Varying a minibinder against a bacterial flavodoxin-like domain

The binder covered a patch on a bacterial flavodoxin-like domain-containing protein, formed mainly by a short helix and the loop that follows it. Proline, glycine, alanine and branched aliphatic residues made up most of this surface, with a few arginines nearby.

Target sequence: MNVLIAYYSNEGSTAKVAEGLAQATGGTIRQLVDKRTAGPGSIVAALLGLGTRLVGPDYDVSGRDVVVLITPVWAGSPTPAINTFIARAPLRDKRVFFVSVGISPTNPRAIARLERRLKGRGALVVGHQEVLGRRPKMSDPAKGKESQGPTQPDLTDEQLVASGTALAGTLETALASLVNEAWS

Starting binder, a helical miniprotein of 64 residues: DRALERLGLRFLRKYGLSRDELDEVARQRGGNPVALAEILYETAKTMPDSEFAREFKRWLDRNR

Predicted complex (target, then binder):
Amino acid sequence: MNVLIAYYSNEGSTAKVAEGLAQATGGTIRQLVDKRTAGPGSIVAALLGLGTRLVGPDYDVSGRDVVVLITPVWAGSPTPAINTFIARAPLRDKRVFFVSVGISPTNPRAIARLERRLKGRGALVVGHQEVLGRRPKMSDPAKGKESQGPTQPDLTDEQLVASGTALAGTLETALASLVNEAWS
Amino acid sequence: DRALERLGLRFLRKYGLSRDELDEVARQRGGNPVALAEILYETAKTMPDSEFAREFKRWLDRNR
Repeated sequence: MNVLIAYYSNEGSTAKVAEGLAQATGGTIRQLVDKRTAGPGSIVAALLGLGTRLVGPDYDVSGRDVVVLITPVWAGSPTPAINTFIARAPLRDKRVFFVSVGISPTNPRAIARLERRLKGRGALVVGHQEVLGRRPKMSDPAKGKESQGPTQPDLTDEQLVASGTALAGTLETALASLVNEAWS
Repeated sequence: DRALERLGLRFLRKYGLSRDELDEVARQRGGNPVALAEILYETAKTMPDSEFAREFKRWLDRNR
């Protein structure tokens, strides 16, 4: 199966999830690089459903059996980099599976926005999965250095990679369900 | 109201939105001060220790 994994990552959690999926599927990783440094403007853009300018983007999805999109969740929304990929890539009739990486176990607004946008582009959405990531870190020009109270330890790189590896089985199940639906 | 709208757009310009993005904020939220304030509030909640969040909180305190 020829898998393309397109992701945006600010703090590295999503990159580790993508790494685990690529290891399990043999898939090709395509990192989306946002020209804008992540900050309050980026979060507003996400909330409004806007895109961004990408650095050296590659939108080619030809020959891929499935495209997997992996995005952090910002204020309940997918990221502007992922919004731009969906707007630019030729996704008509392409199978797409999408993944949210956030601090909450569910992200219903982000899921709804991704599904609606992908379907509006004519993509065949085969499924999705919500994955836990680390707490986000954003650029902050204010003074105040690291001020982190005692909290639960964050997820390790190994745990994030393992979450990505587990997505391979979830993806296979989603694709198998689509085939069985077509025969009913 | 218009004061919250002007302050919100000024904050957003300061924090890296382009002119086209600011125009889109105004189109989506500009005629509804409550909707604009909601965007600013959600942004501040996502970055509670930022200068953006502090400026927004100061504005709210002055205009209660």

On the target, the helix presented P40, G41, I43, V44, A45, L47 and L48, with R36 in the loop before it and G49 and L50 in the loop after. The binder met this patch with residues from four helices and one connecting loop. Each step made one or two changes to the running best, which at first was the starting design, and was judged against it. All structures and binding effects described here were computed, and none was measured in a laboratory.

1. All told, the Y15M/Q28W variant was predicted to bind the target more weakly than the starting design. Y15, in the binder's first helix, had rested on target P40 and shared a backbone hydrogen bond with G41. Q28, in the second helix, had lain against target L48 and hydrogen-bonded to its backbone. Methionine removed a ring from one site and tryptophan put a large one at the other. The variant could not be placed reliably on the target, so the cost could not be traced to either change, and neither was kept.

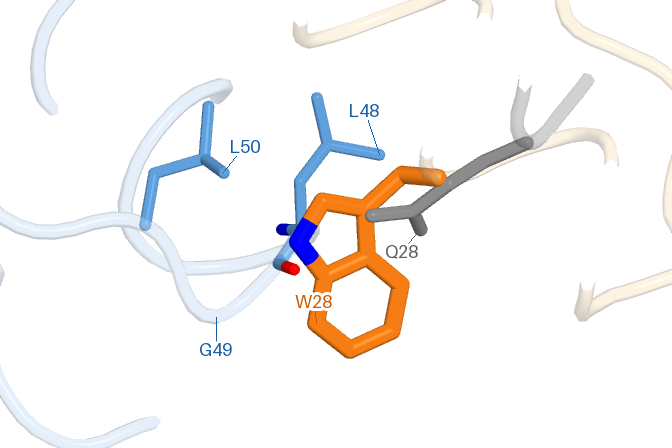
Binder change Q28W laid onto the earlier design's pose, with the old side chain in gray, the new one in orange and target L48, G49 and L50 in blue. Only one of the repeated predictions is pictured each time, with dashes for its possible hydrogen bonds; the description keeps to bonds found in a majority of the models.

2. I39K/T43I, within the binder's third helix, disfavored binding in the prediction. Binder I39 had touched target V44 and L48, and binder T43 had nestled among target P40, I43 and V44. No dependable bound structure emerged for the variant. Lysine would have brought a charge to a nonpolar contact, where shedding water is costly, and isoleucine may have been too large for the threonine's place. Either could explain the result, and both were set aside.

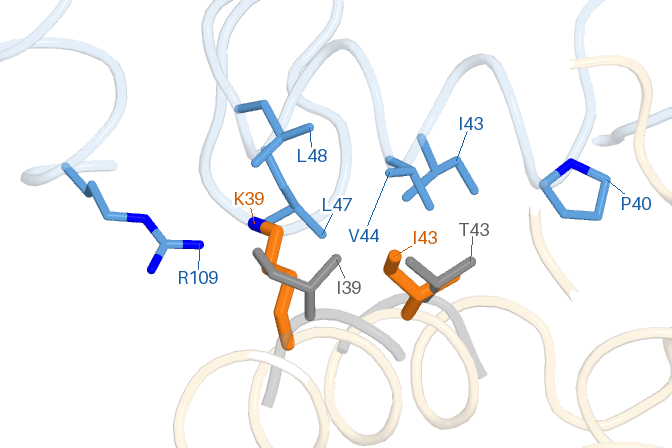
Binder changes T43I and I39K superimposed on the earlier pose, with target P40, I43, V44, L47, L48 and R109.

3. What E42K/S50N did to computed binding was weaken it. E42, in the binder's third helix, had leaned on target L47, whereas S50, in the fourth, had made no lasting contact. The variant's position on the target was uncertain. Lysine can offer a leucine as much hydrocarbon as glutamate can, so the old contact did not readily explain the loss. The charge reversal may have mattered, but it was not tested alone, and the starting design stayed the running best.

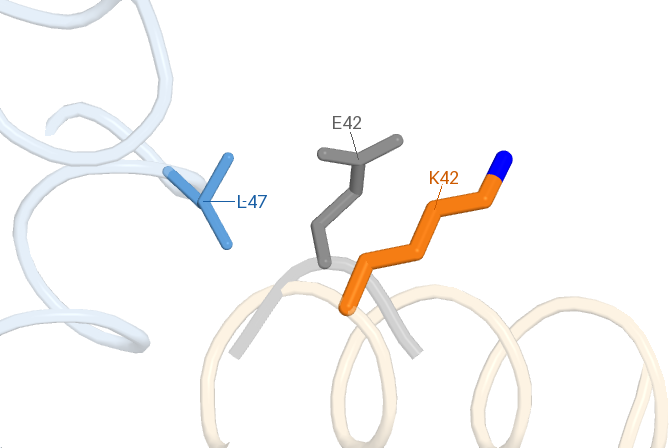
Binder change E42K overlaid on the earlier pose beside target L47.

4. On balance, the E21Q/D49Y variant was expected to bind more weakly. E21, in the binder's second helix, had formed a salt bridge with target R36 while touching L50, and binder D49 had sat in a loop without steady target contact. Glutamine keeps roughly the shape of glutamate but lacks its charge, so a lost attraction to the arginine was one plausible cause. With no trustworthy pose and a second change present, that remained an inference, and the pair was dropped.

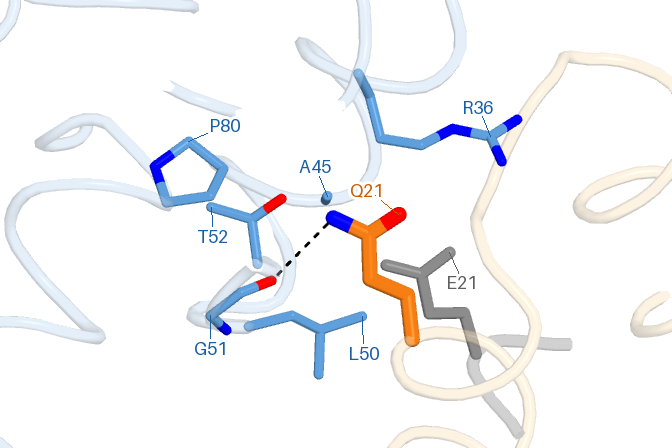
Binder change E21Q with nearby target residues, including R36, A45 and L50.

5. E21W, alone at the same site in the binder's second helix, was predicted to disfavor binding. It exchanged the acidic partner of target R36 for a bulky, neutral ring system, and the binder no longer took up a well-defined position. Although target L50 offered nonpolar surface nearby, a larger hydrophobic residue evidently did not profit from it. Lost charge, added bulk or both may have been responsible, and glutamate was retained.

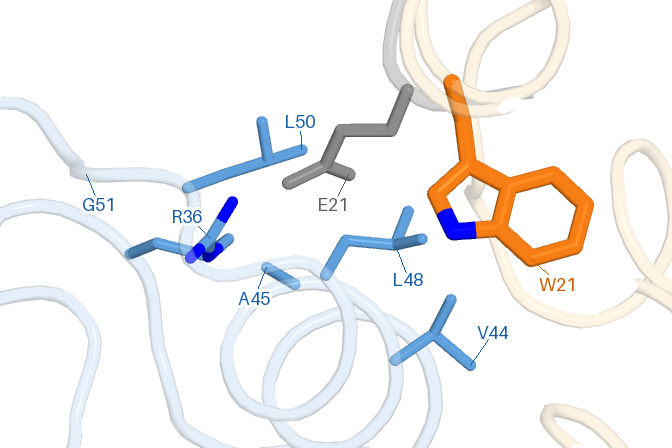
Binder change E21W among target R36, V44, A45, L48, L50 and G51.

6. The modelled effect of L12F on binding was to weaken it. L12, in the binder's first helix, had made an aliphatic contact with target V44, and no reliable contacts could be assigned to its replacement. Both side chains are hydrophobic, which pointed to shape as the likely difficulty: a broad, rigid ring may not fit where a branched leucine does. The running best kept its leucine.

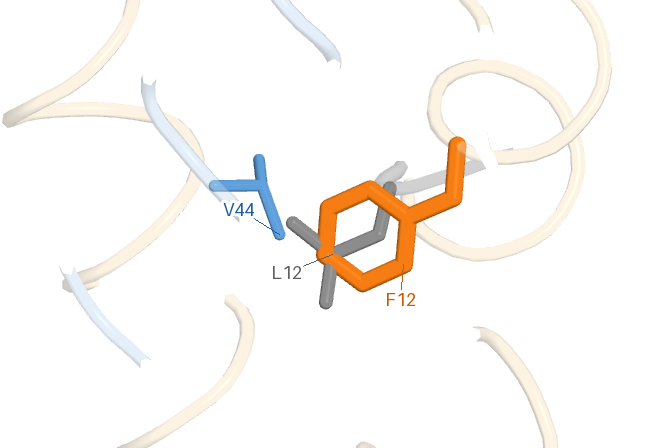
Binder change L12F next to target V44.

7. Taken as a whole, the Y15L/G16Y variant was computed to bind more weakly. Binder Y15 had covered target P40, while G16, in the following loop, had only grazed target R36. The new complex was too uncertain to interpret. Aromatic rings often stack well on proline, and glycine allows backbone turns that other residues resist, so either the contact or the loop could have suffered. Neither change was carried forward.

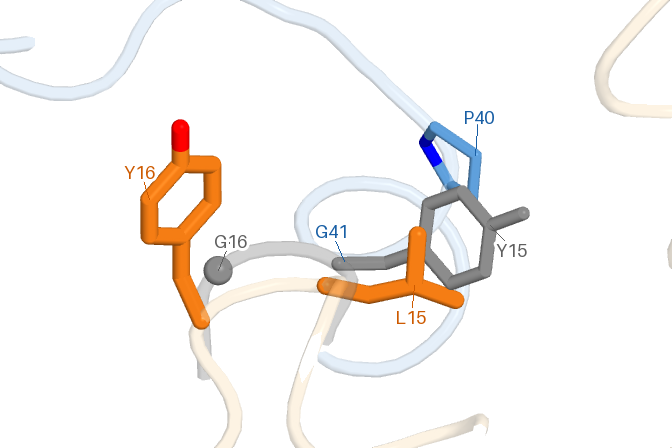
Binder changes Y15L and G16Y laid onto the earlier pose, with target P40 and G41.

8. L17N/T43F, within the binding region, disfavored binding according to the calculation. Binder L17 had reached from its loop to target G41 and V44, and binder T43 had faced the same target helix at P40, I43 and V44. No convincing bound arrangement was found. Asparagine made a nonpolar contact polar, and phenylalanine probably asked for more room than the middle of the interface allowed. Their effects could not be separated, and both were discarded.

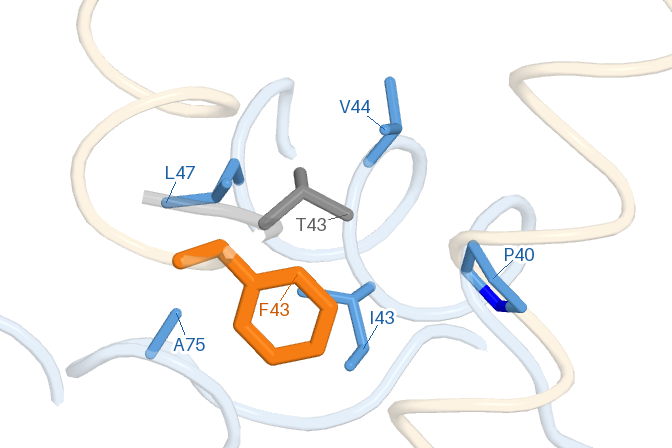
Binder change T43F superimposed on the earlier pose, with target P40, I43, V44, L47 and A75.

9. What G16Y/E51L did to predicted binding was weaken it. Binder G16 had scarcely met target R36, and E51, in the binder's fourth helix, had no consistent partner on the target. The variant had no secure pose, and the contacts did not explain the result. G16Y had now appeared in two unfavorable pairs, which suggested, without proving, that the loop depended on glycine. The starting design remained the running best.

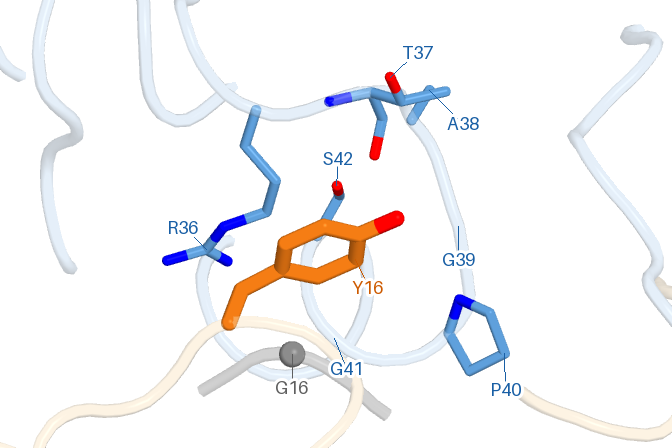
Binder change G16Y overlaid on the earlier pose, alongside the target segment from R36 to S42.

10. All told, the Q28F variant was predicted to bind the target far more strongly. In the binder's second helix, glutamine had both touched target L48 and hydrogen-bonded to its backbone. Phenylalanine gave up the hydrogen bond and kept the packing. A flat, nonpolar ring probably covered the leucine better, while a hydrogen bond that competes with water may be worth little. The tryptophan of step 1 may have been too large, or its effect masked by Y15M. Q28F was kept, and this variant became the running best.

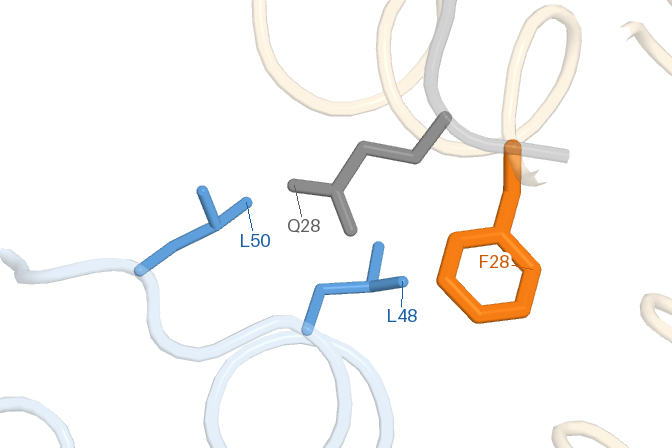
Binder change Q28F beside target L48 and L50.

11. Y15W/L17A, in the binder's first helix and the adjoining loop, strongly disfavored binding in the model. In the running best, binder Y15 had lain on target P40 and binder L17 on target G41, but the variant could not be positioned with confidence. Alanine was probably too short to reach a glycine, which has no side chain to meet it, and tryptophan may have overfilled the space by the proline. Neither was tested alone or retained.

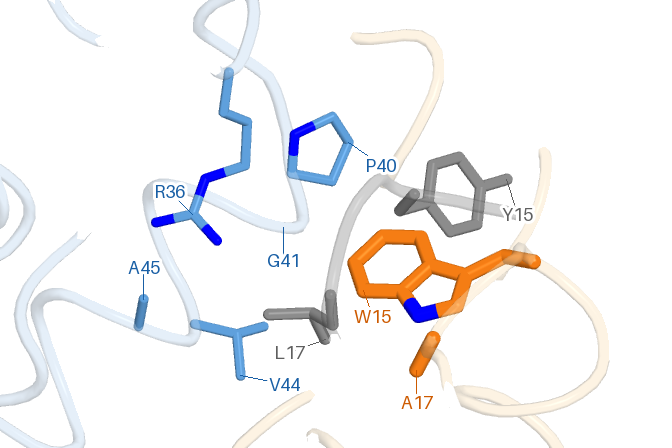
Binder changes Y15W and L17A laid onto the earlier pose, with target R36, P40, G41, V44 and A45.

12. What F28L did to computed binding was weaken it greatly. Where the binder's phenylalanine had pressed against target L48, leucine only brushed it. Elsewhere, binder L12 gained a contact with target V44, binder M47 lost one with target G39, and binder R54 came close to the similarly charged target K143. This single change showed that hydrophobic character was not enough at position 28, and the reach or flat face of the ring seemed to matter. F28 stayed.

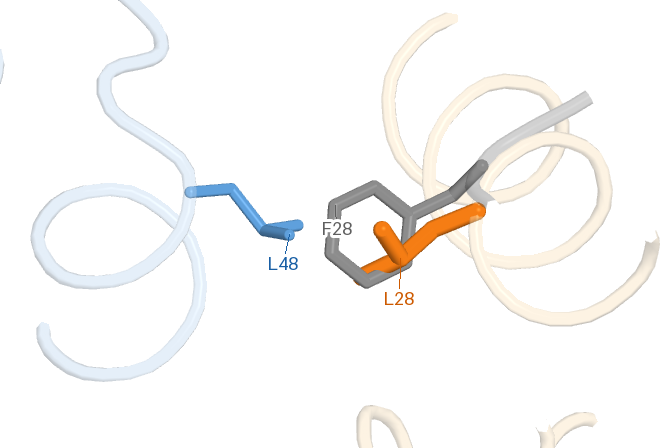
Binder change F28L next to target L48.

13. Overall, the I39V/T46I variant was expected to bind the target more strongly. Both changes lay in the binder's third helix. The smaller V39 kept the isoleucine's contacts with target L47 and L48 and added V44, while I46 kept the threonine's contact with target I43 and extended to A75. Binder M47 also traded target G39 for D140. Trimming one side chain and making another larger and less polar may have seated the helix better, although the credit could not be divided. Both changes joined Q28F in the running best.

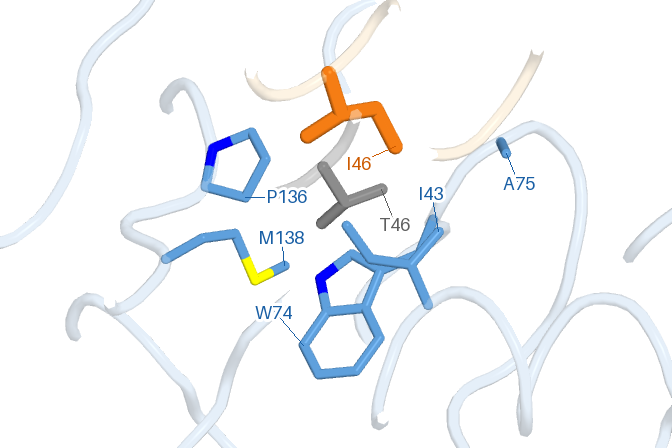
Binder change T46I with target I43, W74, A75, P136 and M138.

14. E21D/P48K, in the binder's second helix and the loop after its third, favored binding in the prediction. The shorter D21 still touched target L50 but made no salt bridge with R36, and K48, like the proline before it, had no steady target contact. The binder shifted on the target, bringing its L12 onto target L48 and its Y15 and L17 onto target V44. In exchange, binder Y15 left target P141, L17 left G41, and F28 left L48. The gain plausibly came from this reseating, which either change could have prompted. Both were carried forward.

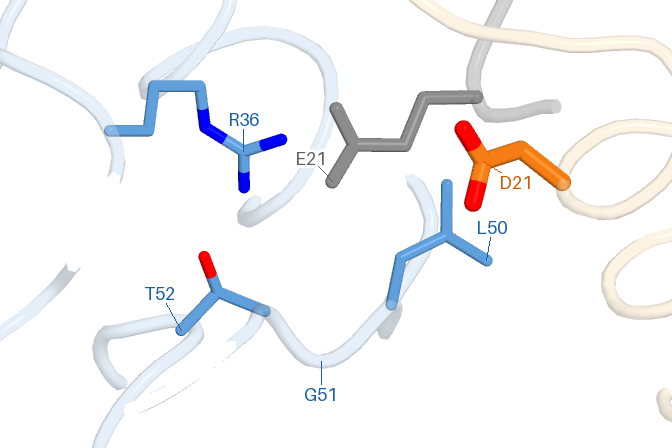
Binder change E21D near target R36, L50, G51 and T52.

15. In sum, the L40Y/M47R variant was computed to bind far more weakly. In the shifted pose, L40 of the binder's third helix had met target L48, and binder M47 had stretched across target P40, I43, V44 and L47. The variant yielded no credible placement. Arginine would have put a charge on a broad nonpolar surface, and tyrosine would have added bulk and a hydroxyl beside the target leucine. Either may have disrupted the fit, and the running best was unchanged.

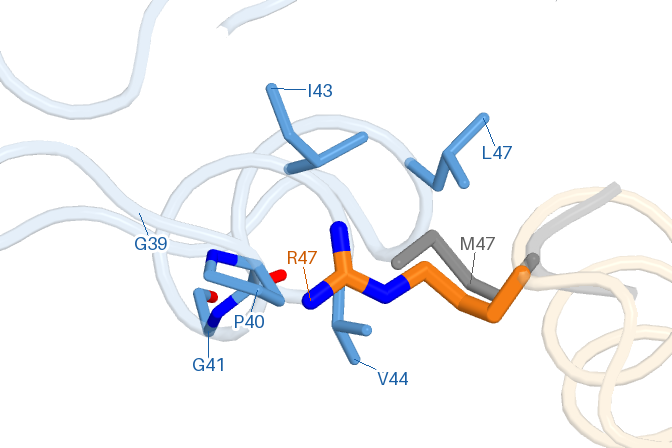
Binder change M47R superimposed on the earlier pose, with target G39, P40, G41, I43, V44 and L47.

16. D21E/T43I, within the binding region, was predicted to disfavor binding strongly. The restored binder E21 touched target L50, as aspartate had, without recovering the salt bridge. Binder I43 met the same target residues as the threonine, namely V44, L47 and L48. The losses appeared elsewhere, as binder L12 parted from target L48, L17 from A45, and F28 from G49. One or both of the larger side chains may have propped the surfaces apart, and neither was kept.

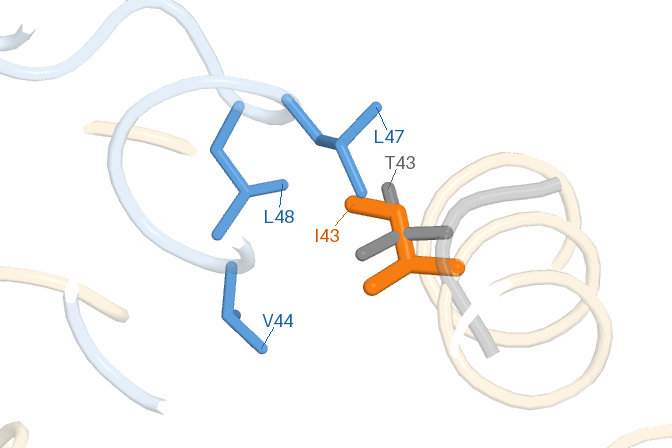
Binder change T43I against target V44, L47 and L48.

The best design overall was the one from step 14. It carried E21D/Q28F/I39V/T46I/P48K and was predicted to bind far more strongly than the starting design.

Final binder sequence: DRALERLGLRFLRKYGLSRDDLDEVARFRGGNPVALAEVLYETAKIMKDSEFAREFKRWLDRNR

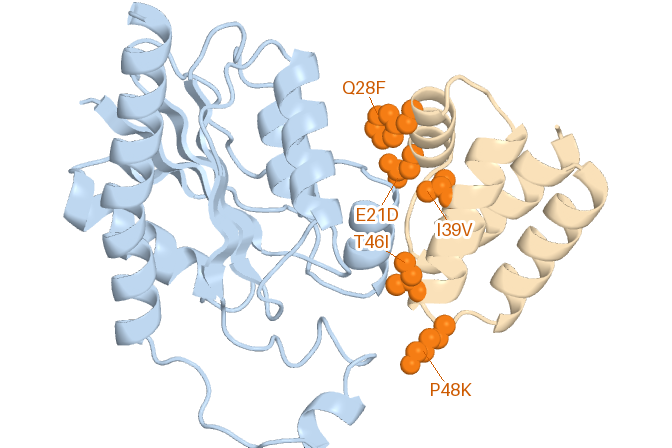
The whole final complex, with the target in pale blue, the binder in pale orange and the side chains that differ from the start as orange spheres.

For this target, the predictions favored a closely fitted, largely nonpolar cover over the stretch from P40 to L50. Binder Y15, L17 and M47 covered the part around target P40 and V44, calling for an aromatic ring and uncharged, hydrophobic chains. Binder L12, V25, V39 and L40 gathered aliphatic side chains around target L48, with the compact T43 between the two groups and I46 on target L47. The clearest single preference was for phenylalanine at binder position 28, over both glutamine and leucine, although its partner later moved from target L48 to G49. At position 21, beside target L50, the favored design had a short acidic residue, introduced together with K48, and needed no salt bridge to target R36.

The predictions argued directly against phenylalanine at binder position 12 and tryptophan at 21. On the less certain evidence of paired changes, they also argued against enlarging T43, replacing Y15 or G16, making L17 small or polar, and placing positive charge at 39, 42 or 47, where the binder faced the target's nonpolar helix.